Tuning an antibody against an HxlR-type helix-turn-helix protein

The target is an HTH hxlR-type domain-containing protein from Actinomycetes, possibly represented here by a single domain. Its binding site spans helices, strands and loops, mixing hydrophobic patches with charged side chains. The binder is an antibody Fv with a heavy chain (HC) and a light chain (LC).

Target sequence: MDVRQHIAGISQKMLSQYLKSLVRYGLVERLVEPTVPPQVTYSLTPLGQSLAQQLCALLGWFSANTSALEAARQRYDGADSLDR

Starting design: VH: QVQLQESGPGLVKPSETLSLTCTVSGGSISLILYYWGWIRQPPGKGLEWIGSIYSFAPASYNPSLKSRVTISVDTSKNQFSLKMNSMTAADTAVYYCARFGIPIDDDDPDVTPDNYNYWGQGTLVTVSS VL: QSALTQPPSVSGAPGQRVAISCTGSSANIGYGLGVHWYQQLPRTAPKLLIYGNSNRPSGVPDRFSGSQSGTSASLVITGLQPEDEADYFCQSYDGSLGEEVFGTGTKVTVL

In silico complex, binder last:
């Protein structure tokens, strides 16, 4: 599972806005390198690394259970269609 | 500037495991808007993506190679690695490591996001019977 | 589709203009994360020429330009010079496959 599949449809500006929110909550650090012109980069704080591990585990659960989730959805939708 | 350098054996026997390391200098592998990839090019042929990794997440792999490939990151050494099991003559190629950037904009007009991709020089790996 | 389609070769005389197409799908070029172009001289690593459809890194001459429209991209070389004889590859992320895909490559010959 690739992280870029999960951020599809997010503009470069929106991604920057989300990163600034993560900086505000202490999950990400914004770094400005003293080049010409100055370059901006981002890293995870220790708290952010902890959260990233939990999010990766959650996404892994959804990925591993896709067939079961789809089967349940199909059973629900099929039952609703028959009641009509 | 960011530089990437592949290291590892140039000769591998059939059925053995290839182990390559990419050393990153002039930048940090721990930054979050980059993913680190392995790409190979058989002699006279095109480029084939092997897989890539973010420093904070599990690797992604080319499905045709996934069963025998492992990519990992060592943040303390500023390195990432490739292991490929069960090598055959068809695996003979130049192996490249690379950094790929996720583009962003920033509100500060005085800064520039570093969106550049960088590639290592490549290392020829020959699989000889 | 595991590769982006490029013409196998193009040629031009010194000073002329050549264009290289890169054709994909809504899953890759149309996914919109940007098309990158590389120049590869014999037995050397690919060198970044264009990133994010149309941006030139520092040191790349302005006679190289890139564009993207729909599911296709184009690299244009104006004022063709003998040192431009090389292989050229496009690259795009494929959101359906979750992987990077490369073009089939185009050899530019300077006549």
């Amino acid at each position: 599972m690739d992280v870029r599949q999960h951020i599809a449809g997010i503009s470069q500006k929106m991604l920057s806005q989300y990163l600034k929110s993560l900086v505000r909550y202490g999950l990400v650090e914004r770094l400005v390198e003293p080049t010409v012109p100055p370059q901006v980069t981002y890293s995870l704080t220790p708290l952010g690394q902890s959260l990233a591990q939990q999010l990766c585990a959650l996404l892994g659960w959804f990925s591993a259970n896709t067939s079961a989730l789809e089967a349940a959805r199909q059973r629900y939708d099929g039952a609703d269609s028959l009641d009509r | 500037q960011v530089q990437l350098q592949e290291s590892g054996p140039g000769l591998v026997k059939p059925s053995e495991t290839l182990s390559l390391t990419c050393t990153v200098s002039g930048g940090s592998i721990s930054l979050i808007l980059y993913y680190w990839g392995w790409i190979r090019q058989p002699p006279g042929k095109g480029l084939e993506w092997i897989g890539s990794i973010y420093s904070f997440a599990p690797a992604s792999y080319n499905p045709s190679l996934k069963s025998r490939v492992t990519i990992s990151v060592d943040t303390s050494k500023n390195q990432f690695s490739l292991k490929m099991n069960s090598m055959t003559a068809a695996d003979t190629a130049v192996y490249y490591c690379a950094r790929f950037g996720i583009p962003i904009d920033d509100d500060d007009p005085d800064v520039t996001p570093d969106n550049y991709n960088y590639w290592g020089q490549g290392t020829l790996v020959t699989v000889s019977s | 589709q595991s590769a982006l389609t490029q013409p196998p070769s193009v040629s031009g005389a010194p000073g002329q203009r050549v264009a290289i197409s890169c054709t994909g799908s809504s899953a890759n070029i149309g996914y919109g994360l940007g098309v990158h172009w590389y120049q590869q001289l014999p037995r050397t690593a690919p060198k970044l020429l264009i990133y994010g459809n149309s941006n030139r890194p520092s040191g790349v001459p302005d006679r190289f330009s890139g564009s993207q429209s729909g599911t296709s991209a184009s690299l244009v070389i104006t004022g063709l010079q003998p040192e431009d004889e090389a292989d050229y590859f496009c690259q795009s992320y494929d959101g359906s496959l979750g992987e990077e895909v490369f073009g089939t490559g185009t050899k530019v010959t300077v006549l």

All structures and outcomes here are computed predictions, and none has been confirmed by experiment. Numbering runs sequentially along each chain, and residues without an HC or LC label belong to the target. Each variant is built on the baseline, the best design so far.

The HC Y54F + HC P113L variant is predicted to gain affinity and becomes the baseline. Without its hydroxyl, the ring at HC 54 still rests on target V3 and now meets R4 too. In the third heavy-chain loop, HC L113 keeps proline's contact with V40 and extends to Y42. Broader hydrophobic packing plausibly helps, though neither substitution can be credited alone.

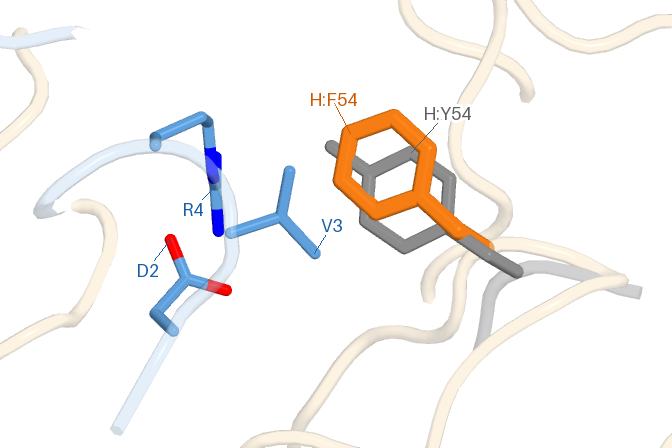
HC Y54F beside target D2, V3 and R4, with the old side chain in gray, the new one in orange and target residues in blue. In every panel, a dashed line is a polar contact in that particular model; some don't hold up in repeat predictions, and the text doesn't count them.

The HC F56G + HC D106K variant, set against the baseline, is a far weaker predicted binder and is dropped. It yields no reliable bound structure, so only the old contacts offer clues. HC F56 lies against L44, while HC D106 forms a salt bridge with R30 and a hydrogen bond with Y42. Glycine removes the ring and lysine would face a like charge, and either could be costly.

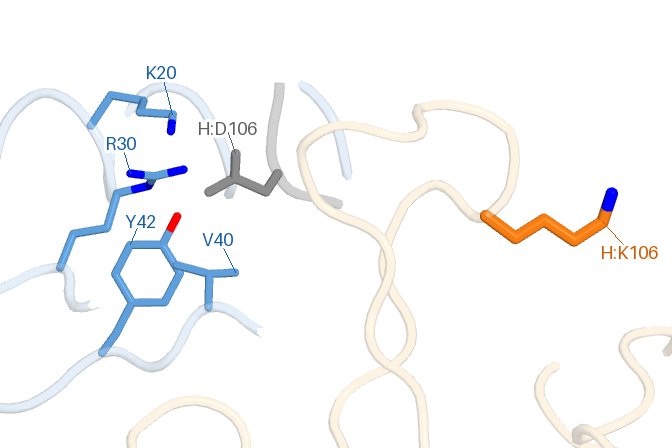
HC D106K, laid onto the earlier design's pose, near target K20, R30, V40 and Y42.

Once HC I32L + LC S96L is made, the modelled interaction is about as strong as before, so the baseline stays. HC L32 loses isoleucine's contact with S43 but keeps V28, Y42 and L44, along with the backbone hydrogen bond to Y42. LC L96 forms a backbone hydrogen bond to Q5, which serine only grazes.

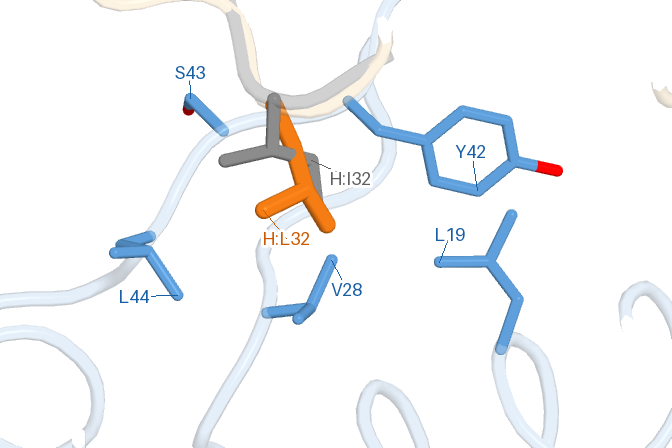
HC I32L among target L19, V28, Y42, S43 and L44.

Relative to the baseline, HC S30R + HC Y35I + LC S96N leaves the predicted association essentially unaltered and is not kept. HC R30 merely brushes S43 and L44. HC I35 still touches R4 but cannot supply tyrosine's hydrogen bond, while LC N96 gains a backbone hydrogen bond to Q5. Small gains and losses may cancel.

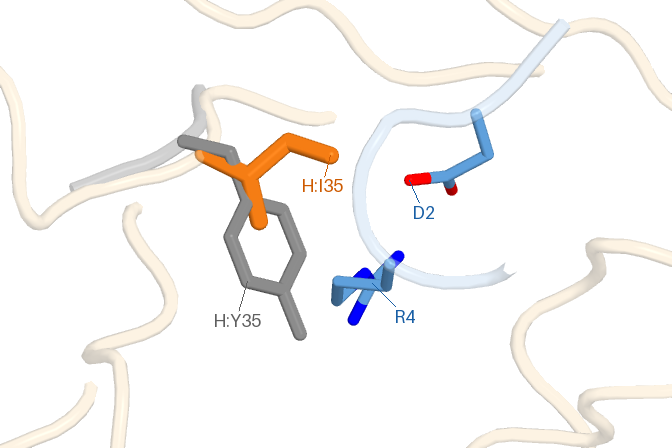
HC Y35I beside target D2 and R4.

The HC I102L + HC T112V + LC L33E variant is expected to gain affinity, and all three substitutions carry forward. HC 102 goes from skimming L15 to lying against R4 and I7. HC V112 gives up threonine's side-chain hydrogen bond to P38 but retains the backbone pairing with P38 and V40. LC E33 turns a faint contact with R4 into a salt bridge, and also reaches A8 and the G9 backbone. An acid facing arginine is an appealing explanation, but its effect is not isolated.

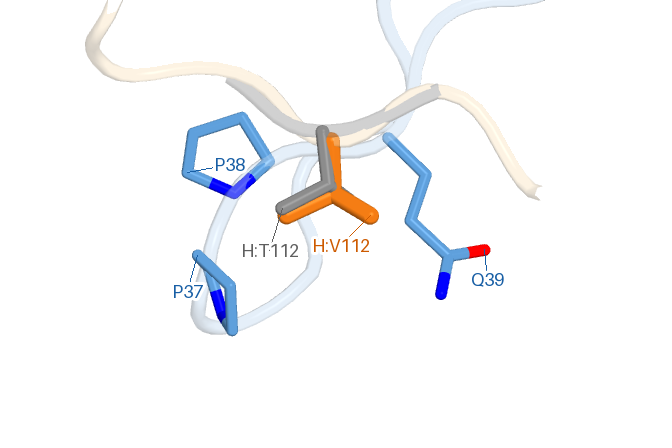
HC T112V alongside target P37, P38 and Q39.

Set against the baseline, HC S30L + LC G95L is a stronger predicted binder and takes its place. Where serine hardly reaches S43, HC L30 settles against L44 and Q49 and pairs its backbone with that of L44. LC L95 keeps glycine's backbone hydrogen bond to Q5 and adds packing with Q5 and A8. Both leucines appear to cover surface that the smaller residues leave open.

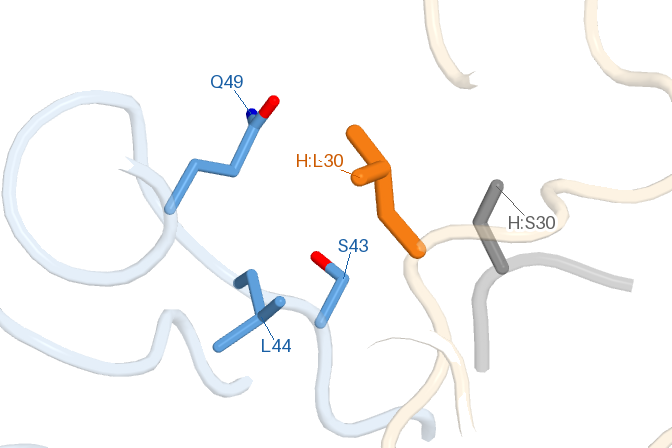
HC S30L near target S43, L44 and Q49.

Once HC L30K + HC V112T is made, predicted binding is roughly preserved, and the baseline stands. HC K30 lets go of L44 and Q49, while HC T112 recovers its hydrogen bond to the P38 backbone. Either these changes offset each other, or neither the leucine nor the valine matters much alone.

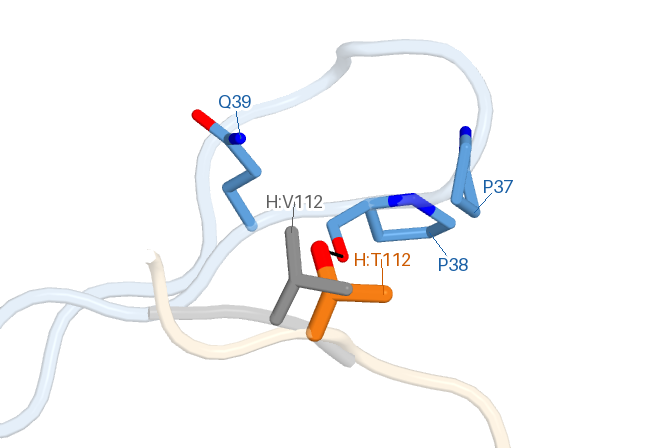
HC V112T alongside target P37, P38 and Q39.

Relative to the baseline, HC D108Y + HC V112W weakens the modelled association and is discarded. HC D108 has only a glancing contact with R30, and tyrosine finds no stable partner. HC W112 keeps Q39 but loses P37 and the backbone hydrogen bonds to P38 and V40. Since threonine and valine both support that pairing, tryptophan may be too bulky for it.

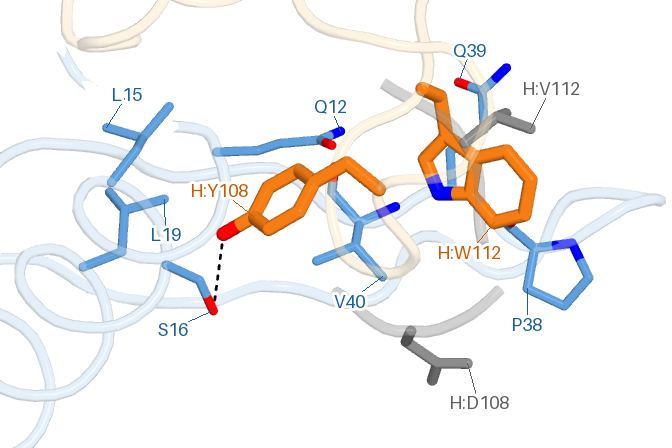
HC D108Y + HC V112W with target Q12, L15, S16, L19 and P38 to V40.

The HC D108L + HC D114P variant is predicted to lose affinity and is set aside. Both new residues pack more closely than the aspartates, HC L108 against L15 and S16 and HC P114 against Q39. However, HC D106 loses its salt bridge to R30 and its contact with V40. The loop seems to rearrange, trading a valuable interaction for less useful ones.

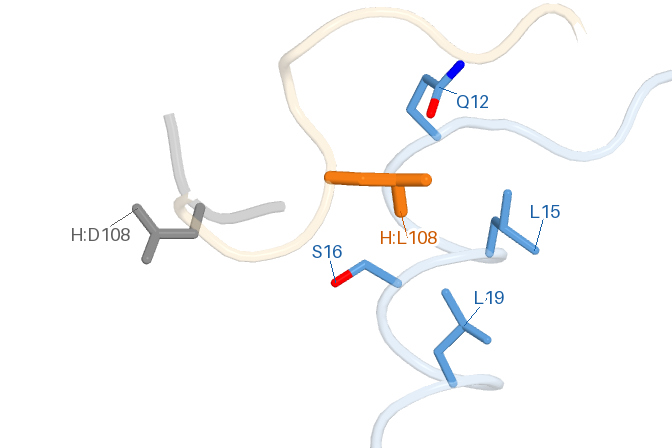
HC D108L, with the old binder laid onto the new pose, near target Q12, L15, S16 and L19.

The HC L33V + HC Y35H variant, set against the baseline, is a much weaker predicted binder and goes no further. HC H35 preserves tyrosine's hydrogen bond and packing with R4. The shorter HC V33 loses Y42 and scarcely reaches L19, both of which leucine covers. That gap is a plausible cause, although histidine may carry a cost the contacts do not reveal.

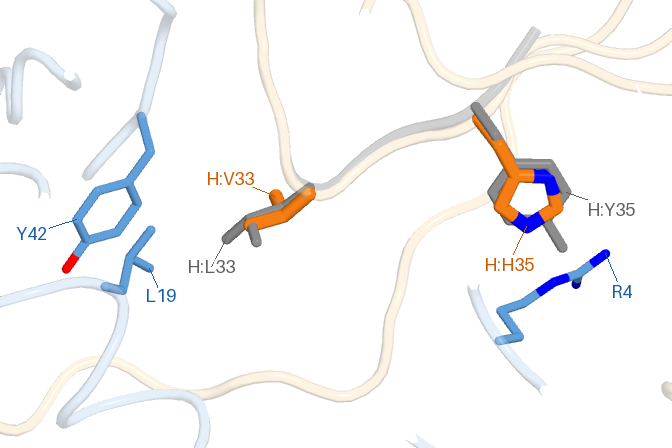
HC L33V + HC Y35H with target R4, L19 and Y42.

Once HC F54L + HC D105H is made, the computed interaction is undermined, so neither substitution is kept. HC L54 holds V3 but no longer reaches R4. HC H105 loses aspartate's backbone hydrogen bond to Q12 and only brushes Q12 and S16. The hydrogen bond from HC Y35 to R4 also disappears, suggesting a looser grip around that arginine.

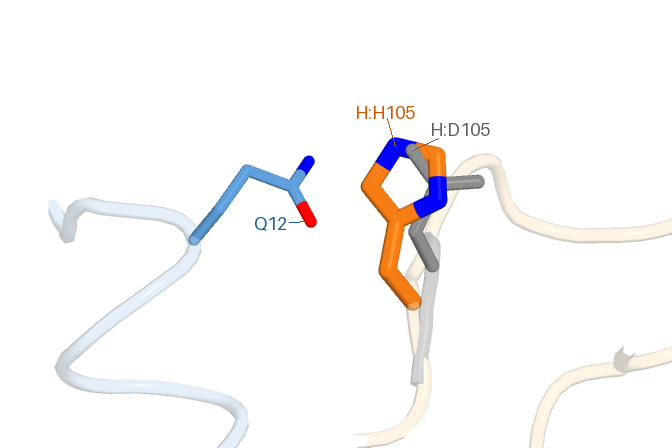
HC D105H beside target Q12.

Relative to the baseline, HC P58E + HC D107A makes little difference to the predicted association and is not adopted. HC E58 gives up most of proline's packing with C56 and L59, and HC A107 loses the salt bridge to K20. Evidently a salt bridge can appear in a model without being essential.

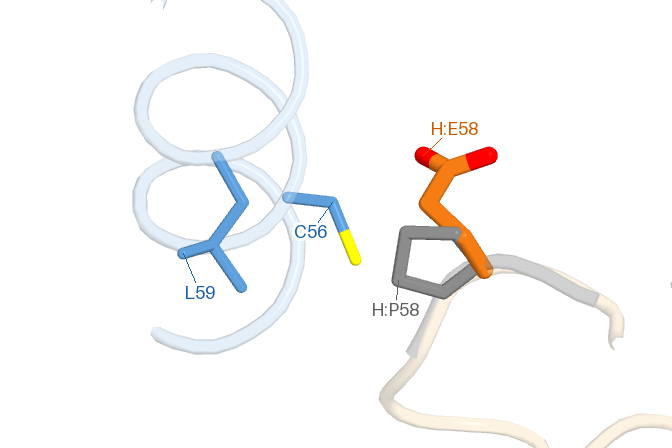
HC P58E near target C56 and L59.

The HC F54M + HC L113M variant is expected to lose affinity, leaving the baseline in place. HC M54 has no lasting contact where phenylalanine covers V3 and R4, and HC M113 keeps Y42 but loses V40. Methionine is hydrophobic too, so shape probably matters at one or both sites.

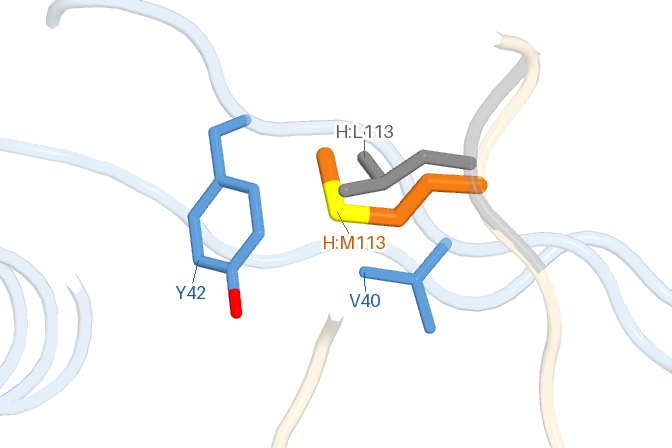
HC L113M beside target V40 and Y42.

Set against the baseline, HC S60Y + HC L113W is a weaker predicted binder and is dropped. HC Y60 touches D2 and R4 but loses serine's hydrogen bond to D2. HC W113 meets V40 and Y42, just as leucine does. The missing bond or the extra bulk could be responsible, but the contacts do not settle it.

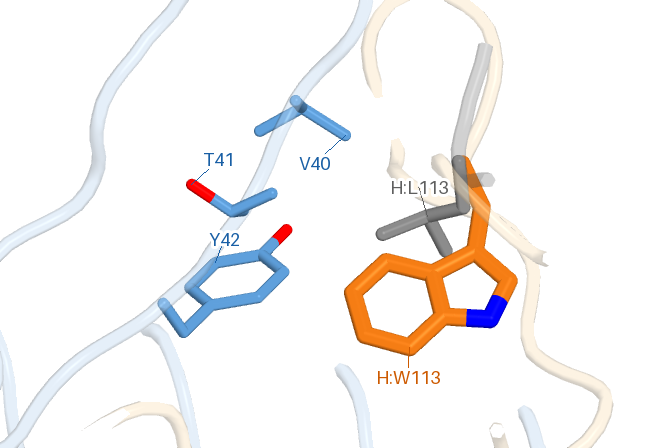
HC L113W beside target V40, T41 and Y42.

Once HC I32V + HC L102E + HC D106M is made, the predicted interaction is severely undermined, and the variant is discarded. No dependable complex emerges. Judging from the baseline, valine would shorten a side chain lying against V28, Y42 and L44, glutamate would replace hydrophobic packing on R4, and methionine could not form the salt bridge to R30. This again casts suspicion on losing HC D106, without isolating it.

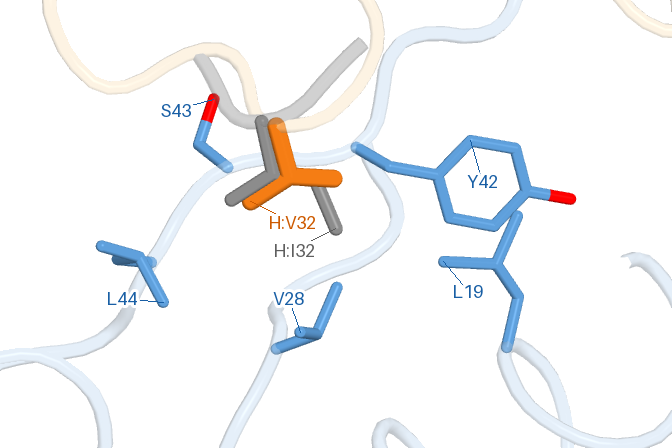
HC I32V with target L19, V28, Y42, S43 and L44.

Relative to the baseline, HC F54W + HC L113Y weakens the computed association and is not kept. HC W54 fails to hold V3 and R4. HC Y113 retains V40 and Y42 and adds a hydrogen bond to Y42, but elsewhere HC L30 comes away from L44 and Q49. The larger rings may shift how the antibody sits.

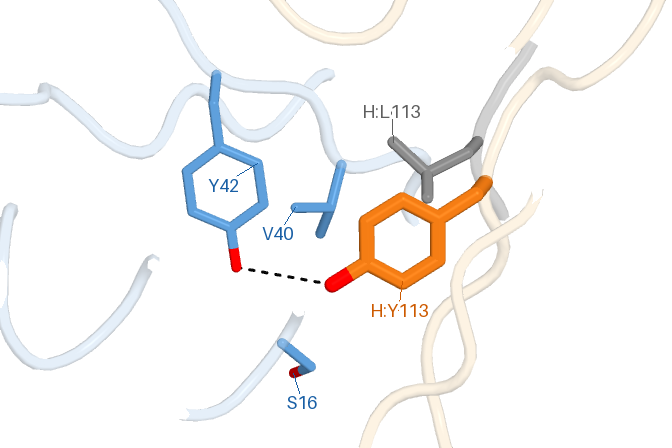
HC L113Y near target S16, V40 and Y42.

The HC G101A + LC E99R variant is predicted to gain affinity and becomes the baseline. Neither position makes a steady target contact before or after, so direct contacts do not explain the gain. Elsewhere, HC F54 and HC L102 pick up I7, and HC A57 meets V3. An indirect effect on loop shape is possible.

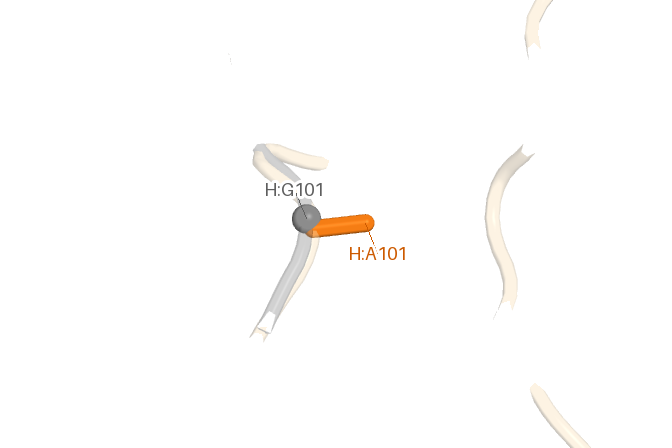
HC G101A, with no target residue close enough to be drawn.

The HC A57V + HC I104Y variant, set against the baseline, is a far weaker predicted binder and is dropped. HC V57 touches V3 as alanine does, while HC Y104 extends beyond isoleucine's partner L15 to S16 and L19. Meanwhile, packing is lost between HC L30 and target L44, HC F54 and target I7, and HC P58 and target L59. Added bulk may pry other parts of the interface apart.

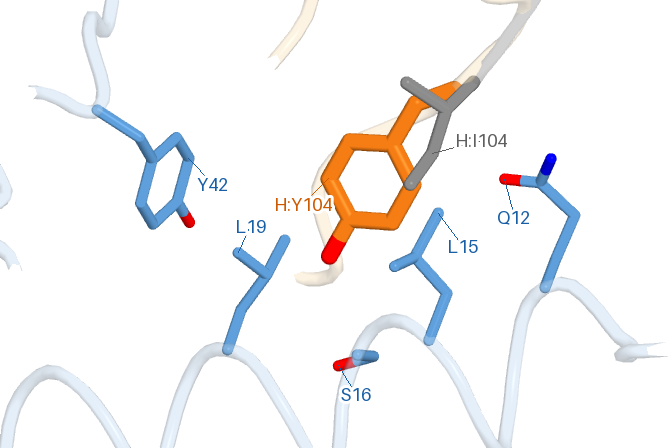
HC I104Y among target Q12, L15, S16, L19 and Y42.

The best design overall carries HC S30L + HC Y54F + HC G101A + HC I102L + HC T112V + HC P113L + LC L33E + LC G95L + LC E99R, and is predicted to bind far better than the starting antibody.

Final design: VH: QVQLQESGPGLVKPSETLSLTCTVSGGSILLILYYWGWIRQPPGKGLEWIGSIFSFAPASYNPSLKSRVTISVDTSKNQFSLKMNSMTAADTAVYYCARFALPIDDDDPDVVLDNYNYWGQGTLVTVSS VL: QSALTQPPSVSGAPGQRVAISCTGSSANIGYGEGVHWYQQLPRTAPKLLIYGNSNRPSGVPDRFSGSQSGTSASLVITGLQPEDEADYFCQSYDLSLGREVFGTGTKVTVL

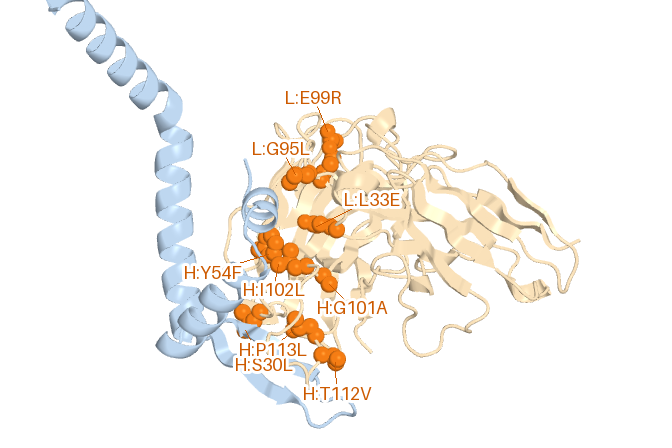
The final complex, with the target in pale blue, the binder in pale orange and side chains that differ from the start as orange spheres.

Because substitutions always come in groups here, each position's preference is an inference. The predictions favor acids facing the target's arginines, with HC D106 at R30 and LC E33 at R4, whereas the salt bridge to K20 looks dispensable. Around V3, R4 and I7, they favor phenylalanine at HC 54 and leucine at HC 102. For the hydrophobic surface formed by L15, L19, V28, V40, Y42 and L44, they favor isoleucine or leucine at HC 32, leucine at HC 33 and HC 113, and isoleucine at HC 104. A compact valine or threonine at HC 112 suits the backbone pairing with P38 and V40, and leucines at HC 30 and LC 95 help as a pair.

The predictions argue against removing the acid at HC 106, shortening HC 33, replacing HC F54 with leucine, methionine or tryptophan, and putting large aromatics at HC 104, HC 112 or HC 113. They favor side chains that fill the available space while leaving the backbone pairing and the R30 salt bridge intact.